Interviewer: How does a small helical binder grip a site where aromatic and aliphatic side chains lie among charged ones? The target is a methyltransferase domain-containing protein from Pseudomonadota.

Its sequence is: MSTTAASKSQSSHFDQAAADWDQRPTSQQLMVVPSRLMAEVAFGIDDRVLDLGAGTGLLATAIASKVTQVTAIDMSEPMLAVLDAKGHANIRTVLGNVAQYSKEHLGQYSAIVSCMVLHHIPDTAETFRALADLLQPGGRIALVDLFAEDGTFHGTPEENAEKGVQHHGFDPEALRALAAEVGLVDIKFQPIAEVQQRNGRAYPLFLMTGHLR

The starting minibinder is: SDEDESAQERFNRLFIEEFERFLEEARRRAEENGENPEDEIDAQFFDFLDFFYDSYYEDYPDDFAAFFGSLQ

The two are predicted to dock like this:
């Protein structure tokens, strides 16, 4: 793997043999998630959807074809730059923290979605409070993340720290309790996908659904 | 350079600068070949990430680990 600056300006040779950046098999395996989520949760033209931790837009771009507007919020300026470059006129990107954002956008969304973001956010209870504040009455959640695991999904403890991992997945009953505290009801968990990691282990993902009363 | 700019902010700026060059080249190549620019961008994005990794990982290993982790 080259680390030299000599390759910067030569990016015009975009055809180079690919084979190589094996460190991101998770993102490729997640490509099944949008269609599976949308098979369980219907979106229509009247929906206003927030994609929490949208990244490069895995969920946002898929949902944008069904709704009038998607707001894609993320803390990563580079991720949102990639999403913006995809040119979806009805996706609005927001660089920011969802807890702060919720204070100025009360009740504005009919649905909130996320994929593989919750385990990077330190305060899960605060996050659920922010989601409830952002939802209109009857508004829905559809959140995808890891079932509780032993910390090996992201590698060593050092790799976990470097990647900003805050939780080793979640216990559904713990999430159900947090959701109930903020007024979310009809909470349902179901398996939605599995991610095979380089250690040879498969890690199941849940889809968590519910709605604000 | 701005002394208030953190290492993270510098990494983000460099990413965006290189990504803008990538977009400009991908759109130019698509135009030359009579192809859809979005298809060219999608086809070349991981090659761009490989280029960016090779160019900057040594100077920003922690920022790369965080960025790569957020793609997982």
């Amino acid at each position: 793997m080259s680390t030299t600056a000599a390759s910067k300006s030569q990016s015009s040779h975009f055809d180079q043999a690919a084979a190589d950046w094996d460190q991101r098999p998770t993102s490729q395996q997640l490509m099944v998630v949008p269609s599976r989520l949308m098979a369980e949760v219907a979106f229509g033209i009247d929906d206003r959807v927030l994609d929490l931790g949208a990244g490069t837009g895995l969920l946002a771009t898929a949902i944008a074809s069904k709704v009038t507007q998607v707001t894609a919020i993320d803390m990563s300026e580079p991720m949102l730059a990639v999403l913006d470059a995809k040119g979806h006129a009805n996706i609005r990107t927001v660089l920011g923290n969802v807890a702060q954002y919720s204070k100025e956008h009360l009740g504005q969304y009919s649905a909130i979605v996320s994929c593989m973001v919750l385990h990077h956010i330190p305060d899960t209870a605060e996050t659920f409070r922010a989601l409830a504040d952002l939802l209109q009455p009857g508004g829905r959640i559809a959140l995808v993340d890891l079932f509780a695991e032993d910390g090996t999904f992201h590698g060593t403890p050092e790799e976990n720290a470097e990647k900003g991992v805050q939780h080793h997945g979640f216990d559904p009953e713990a999430l159900r309790a947090l959701a109930a505290e903020v007024g979310l009801v009809d909470i349902k968990f179901q398996p939605i996908a599995e991610v095979q990691q380089r250690n040879g282990r498969a890690y199941p993902l849940f889809l968590m659904t519910g709605h604000l009363r | 350079s701005d002394e208030d700019e953190s290492a993270q902010e510098r990494f983000n700026r460099l990413f965006i600068e290189e990504f803008e060059r990538f977009l400009e080249e991908a759109r130019r190549r698509a135009e030359e070949n009579g192809e859809n620019p979005e298809d060219e961008i999608d086809a070349q994005f991981f090659d761009f990430l490989d280029f960016f990794y090779d160019s900057y990982y040594e100077d920003y290993p922690d920022d790369f680990a965080a960025f790569f982790g957020s793609l997982q």

Designer: It has to cover the nonpolar patches while accommodating the charges. Initially, binder helix 1 lies along target Glu77, Pro78, Val82 and Ala85, while helices 2 and 3 both reach target Trp21. All structures and outcomes here are computed, and none comes from an experiment.

Interviewer: What does p.Asp62Met do in binder helix 3?

Designer: Predicted binding is essentially unchanged. Aspartate sits near the like charge of target Glu162, whereas methionine packs against that residue. The binder shifts and makes new contacts, without net benefit. The starting design remains the parent sequence, the best so far, on which each trial builds.

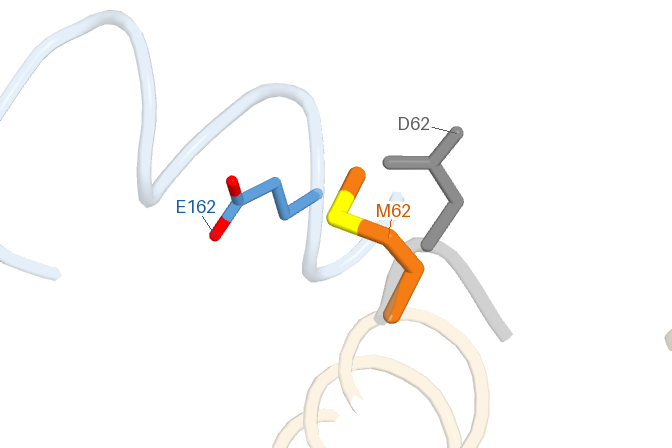
p.Asp62Met beside target Glu162, with the old side chain gray, the new one orange and target residues blue. These views use one predicted model apiece and draw its polar contacts as dashes; the discussion ignores those that don't recur across predictions.

Interviewer: And p.Glu25Trp/p.Tyr56Asp, in helices 1 and 2?

Designer: Computed binding goes down. Neither original residue has a lasting target contact, yet the variant cannot be placed reliably. The contacts offer no explanation.

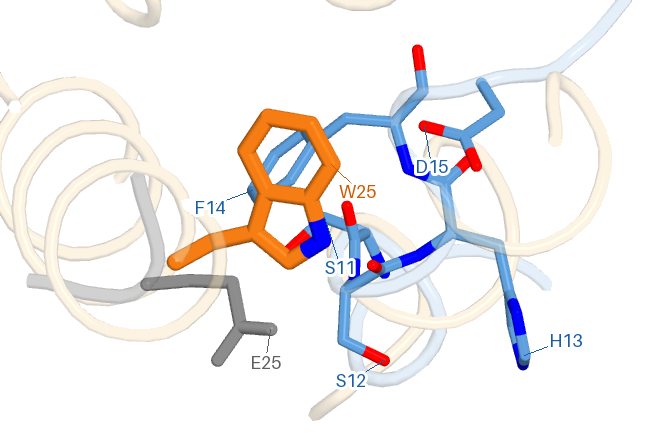
p.Glu25Trp overlaid on the earlier pose, with target Ser11 to Asp15.

Interviewer: How does p.Phe15Leu/p.Phe22Val/p.Glu25Ile/p.Leu49Ile fare?

Designer: It comes out behind in the prediction, with an uncertain placement. In the parent sequence, Phe15 rests on target Pro78 and Val82, and Leu49 on target Trp21; the other two make no regular contact. Reshaping those nonpolar side chains may spoil the fit, but no single edit can be blamed.

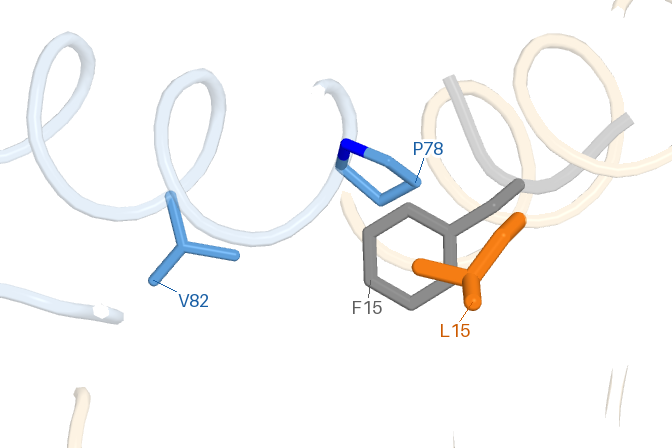
p.Phe15Leu with target Pro78 and Val82.

Interviewer: What about p.Arg29Leu/p.Phe68Tyr, in helices 1 and 3?

Designer: That is expected to be a weaker binder, and its position is unresolved. Binder Arg29 has no stable contact, while Phe68 lies against target Trp21. An added hydroxyl might be awkward there, though either edit could be responsible.

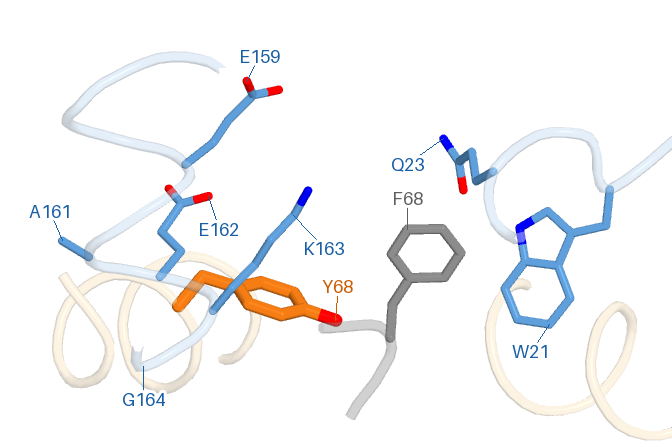
p.Phe68Tyr superimposed on the earlier pose, with target Trp21, Gln23 and Glu162.

Interviewer: What comes of p.Glu38Ala in helix 2?

Designer: Predicted binding is much stronger. Glutamate only grazes target Lys86, while alanine packs against it. As the binder shifts, its Ile41 meets target Ala85, its Phe45 meets target Thr56, and its Phe46 forms a backbone hydrogen bond with target Arg24. The small side chain probably lets the helix settle closer, which appears to matter more than an opposite charge. This becomes the parent sequence.

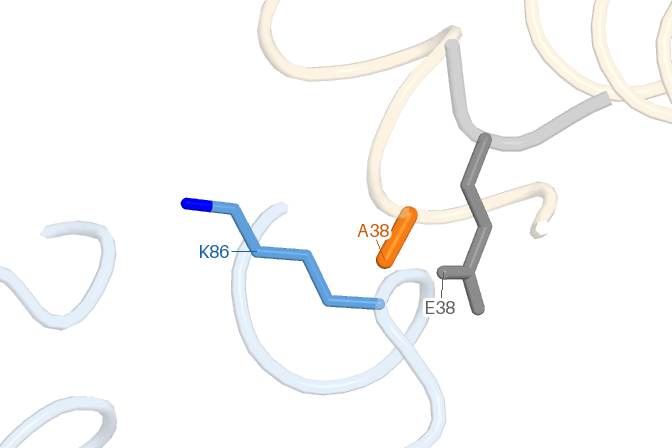
p.Glu38Ala with target Lys86.

Interviewer: How about p.Phe15Trp/p.Leu23Met in helix 1?

Designer: It scores far below the parent sequence in the prediction, with no dependable binding arrangement. Binder Phe15 covers target Pro78 and Val82, and binder Leu23 covers target Ala85. Both replacements are hydrophobic, so shape may be the difficulty.

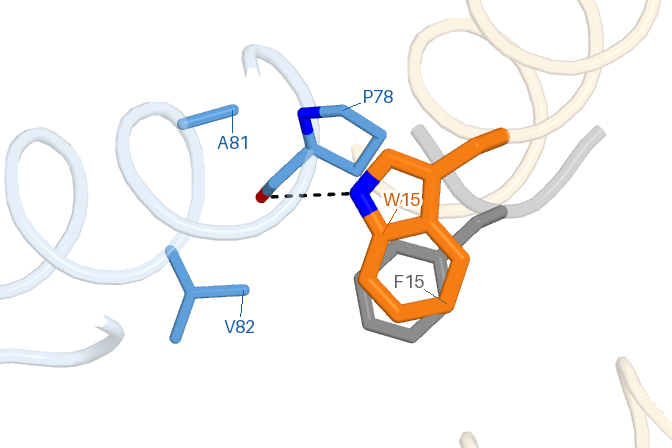
p.Phe15Trp with target Pro78, Ala81 and Val82.

Interviewer: And p.Ala65Lys in helix 3?

Designer: Computed binding drops sharply. Alanine fits against target Trp21 and Glu162. Lysine could in principle pair with the glutamate, but the model finds no convincing placement. Perhaps this parent sequence cannot easily accommodate a long side chain there.

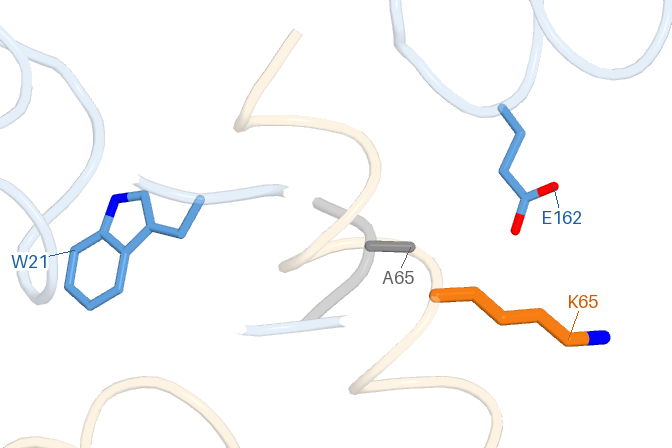
p.Ala65Lys with target Trp21 and Glu162.

Interviewer: What happens with p.Ala66Pro/p.Phe67His, also in helix 3?

Designer: Predicted binding is far weaker, and the pose is uncertain. Binder Ala66 shares a backbone hydrogen bond with target Glu162, and Phe67 touches target Met79. Proline lacks an amide hydrogen and can distort a helix, while histidine is a more polar partner for methionine. Either could hurt.

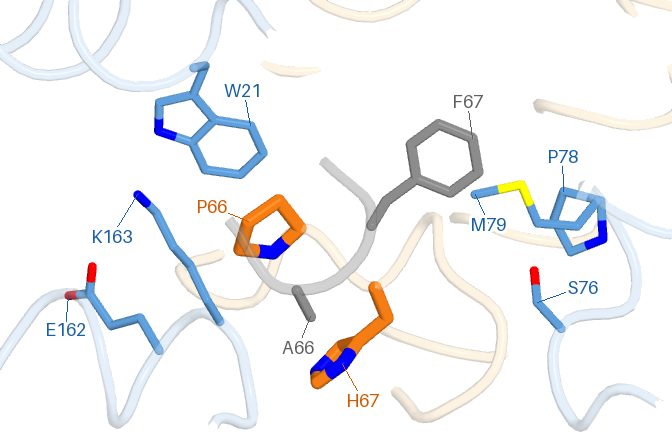
p.Ala66Pro/p.Phe67His overlaid on the earlier pose, with target Met79 and Glu162.

Interviewer: What does p.Phe15Ile do alone?

Designer: It falls far behind in the prediction, again without a reliable placement. The ring that covers target Pro78 and Val82 gives way to a smaller, branched group. Along with the leucine and tryptophan variants, which carry other edits, this suggests a preference for phenylalanine's size and flat shape.

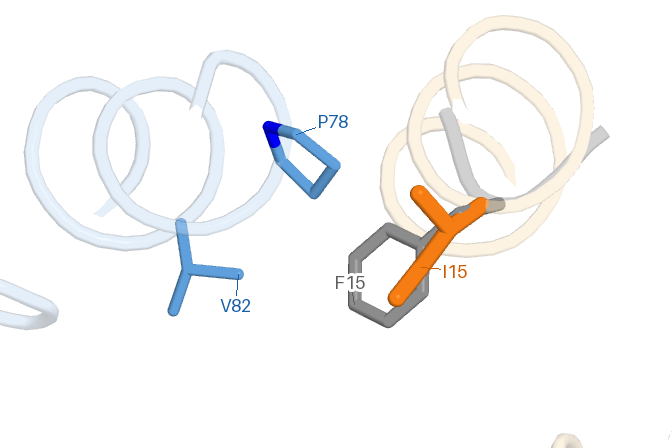
p.Phe15Ile superimposed on the earlier pose, with target Pro78 and Val82.

Interviewer: And p.Asp4Ser/p.Ala65Glu?

Designer: This is expected to be a much weaker binder. Binder position 4, in a loop, has no lasting contact either way. Glu65 gives up alanine's packing and brings negative charge near target Glu162. The binder moves, losing helix 2 contacts with target Lys86, Ala85 and Thr56. Repulsion or bulk may contribute, but the edits are not separated.

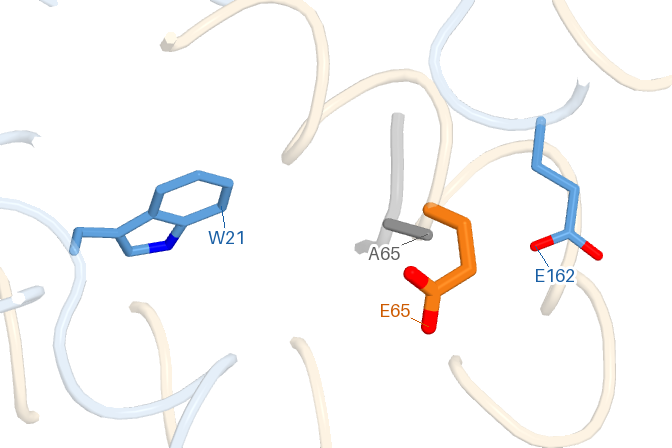
p.Ala65Glu with target Trp21 and Glu162.

Interviewer: How does p.Phe68Leu fare?

Designer: Computed binding goes down steeply. Leucine still touches target Trp21, but binder Phe46 loses target Ser27, and binder Tyr53 loses target Ala18. In this parent sequence, the ring may help position neighbouring helix 2.

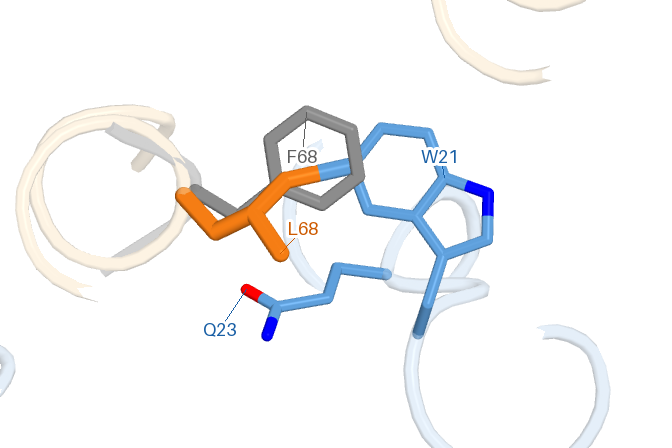
p.Phe68Leu with target Trp21 and Gln23.

Interviewer: What about p.Tyr53Glu in helix 2?

Designer: Its predicted binding is much weaker. Tyrosine packs against target Ala18, whereas glutamate merely brushes target Phe14. The pose changes, separating binder Phe46 from target Ser27 and breaking its hydrogen bond to target Arg24, along with binder Asp47's salt bridge to that arginine. A carboxylate seems a poor substitute for a ring on this nonpolar patch.

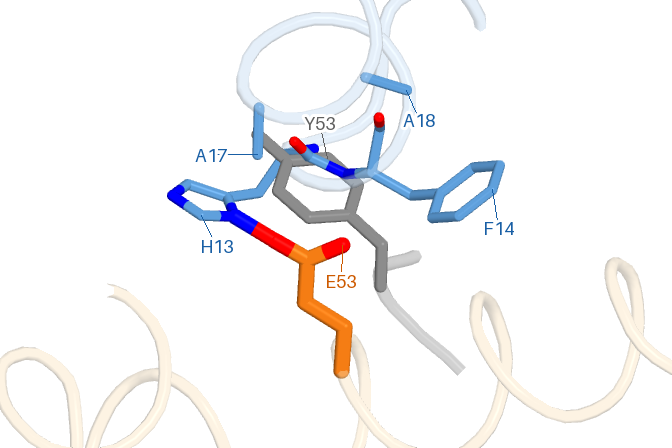
p.Tyr53Glu with target Phe14 and Ala18.

Interviewer: And p.Leu23Val in helix 1?

Designer: The prediction puts it far behind. Valine hardly reaches target Ala85, which leucine covers. Binder Phe19 gains target Ala81, but helix 2 loses its salt bridge to target Lys86, its packing on target Thr56 and its backbone hydrogen bond to target Arg24. Leucine's length and shape probably help seat both helices.

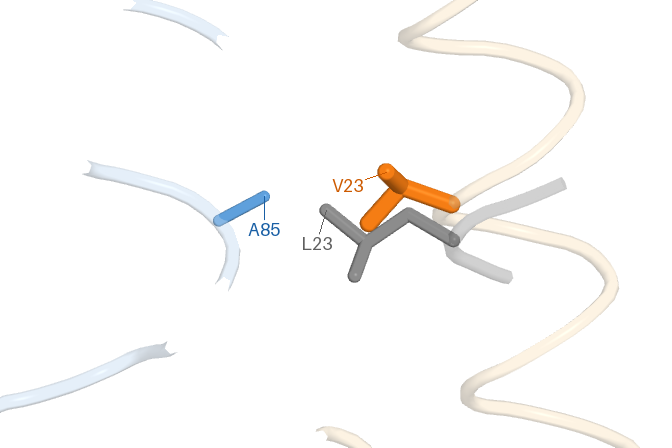
p.Leu23Val with target Ala85.

Interviewer: What does p.Ala65Leu do?

Designer: Computed binding goes down. Leucine keeps contact with target Glu162 but not Trp21, and binder Phe46 loses its hydrogen bond to target Arg24. Positive, negative and neutral replacements all fare worse on this parent sequence, which points toward size more than charge.

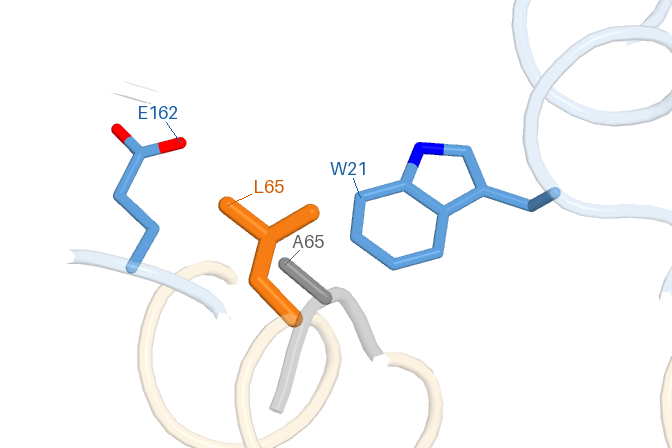
p.Ala65Leu with target Trp21 and Glu162.

Interviewer: What about p.Gln72Phe, at the binder's C terminus?

Designer: Predicted binding is stronger. Glutamine hydrogen-bonds to the backbone of target Ala54 and touches target Leu58. Phenylalanine instead nestles among target Gln23, Thr26, Ser27 and Leu30, with backbone hydrogen bonds to target His119 and His154. Burying the ring plausibly anchors this end of the chain. The edit joins p.Glu38Ala in the parent sequence.

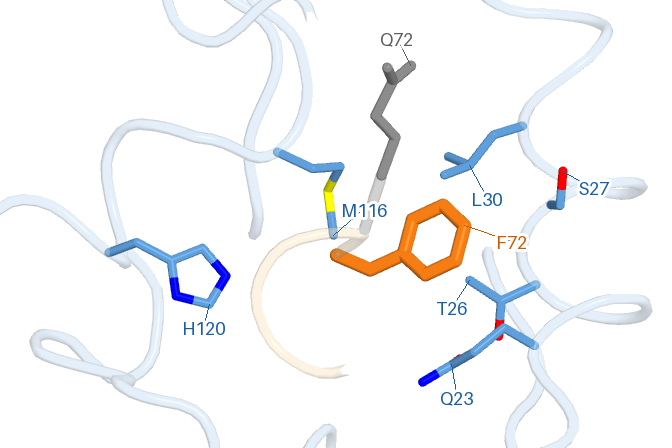
p.Gln72Phe, with the old binder overlaid on the new pose, among target Gln23, Thr26, Ser27 and Leu30.

Interviewer: How does p.Ala65Glu fare on this parent sequence?

Designer: Computed binding stays about level, so alanine is retained. Glutamate loses target Trp21 but packs against target Glu162 despite their like charges. The terminal anchor may make this position more forgiving, though the earlier glutamate variant also carried p.Asp4Ser.

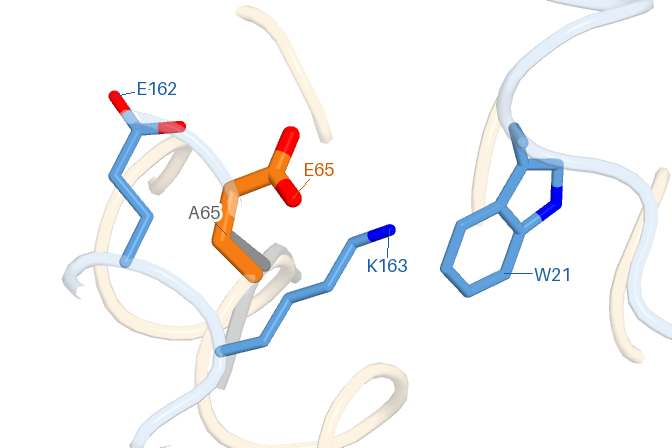
p.Ala65Glu with target Trp21, Glu162 and Lys163.

Interviewer: And p.Ala65Lys/p.Leu71Met in helix 3?

Designer: The pair comes out ahead in the prediction and is carried forward. Lysine preserves alanine's packing on target Trp21 and Glu162 and adds a salt bridge to the latter. Methionine, like leucine, touches target Gln23 and Met79, while binder Tyr53 loses target Trp21. The salt bridge may help, but neither edit is isolated here. Lysine's earlier setback suggests that its value depends on the surrounding sequence.

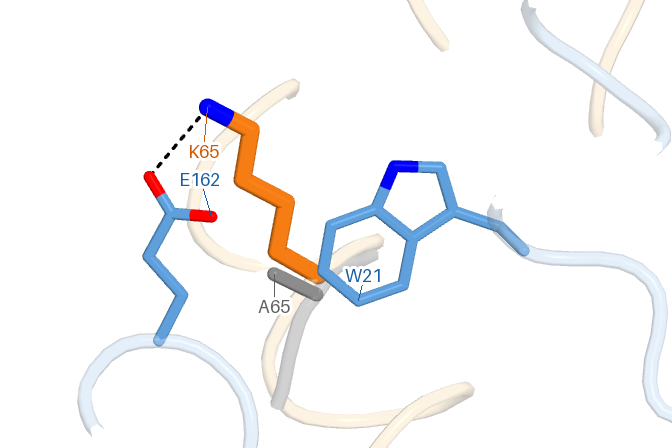
p.Ala65Lys with target Trp21 and Glu162.

Interviewer: What comes of p.Ala7Pro/p.Tyr60Phe/p.Ala66Arg/p.Phe68Leu?

Designer: It is expected to be a stronger binder, and all four edits are kept. Binder positions 7, in helix 1, and 60, in a loop, make no persistent contact before or after. Arg66, like alanine, only skims target Glu162. Leu68 retains the packing on target Trp21 and a backbone hydrogen bond to target Gln23, while binder Asp47 loses its salt bridge to target Arg24. These contacts do not explain the gain, though Leu68, costly earlier, is tolerated in this company.

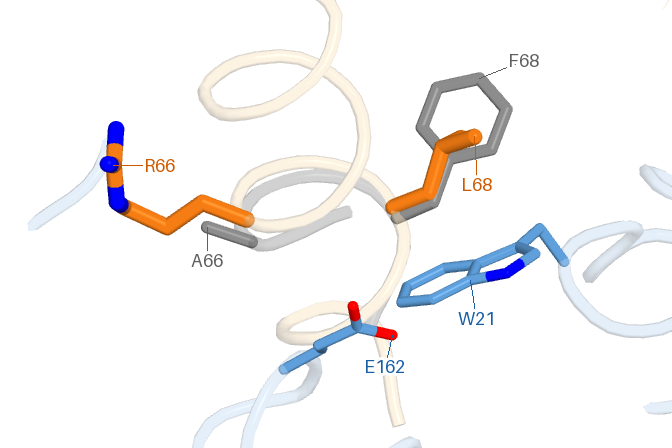
p.Ala66Arg and p.Phe68Leu with target Trp21 and Glu162.

Interviewer: Which design is best overall?

Designer: That one. Its predicted binding is far stronger than the starting design's, and its interface is modelled with confidence.

Its sequence is: SDEDESPQERFNRLFIEEFERFLEEARRRAEENGENPADEIDAQFFDFLDFFYDSYYEDFPDDFKRFLGSMF

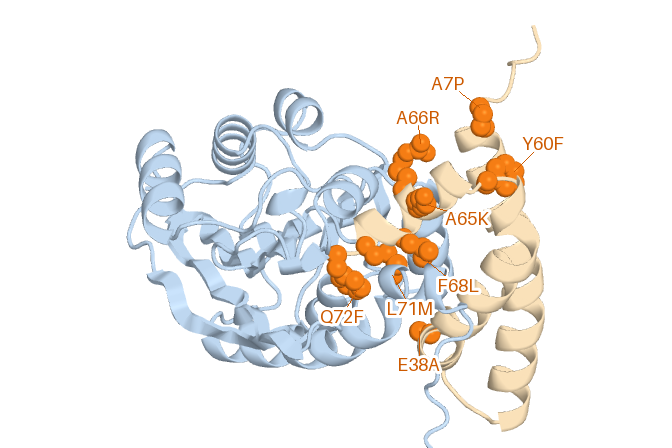
The final complex, with the target pale blue, the binder pale orange and side chains that differ from the start as orange spheres.

Interviewer: So what does this target want from a binder?

Designer: The predictions favor well-fitted nonpolar side chains: binder Phe15 over target Pro78 and Val82, Leu23 reaching target Ala85, a small Ala38 against target Lys86, and aromatic Tyr53 near target Phe14. Binder Phe72 fills the pocket around target Thr26, Ser27 and Leu30. Binder Phe19, Phe45, Phe46, Phe67, Leu68 and Met71 extend the packing, while binder Asp42, Asp50 and Lys65 pair with target Lys86, Arg24 and Glu162, respectively.

The predictions disfavor replacing binder Phe15, shortening Leu23 or putting a carboxylate at 53. Enlarging binder position 65 or shrinking 68 is also costly with glutamine at 72, and is tolerated only in variants carrying the terminal phenylalanine.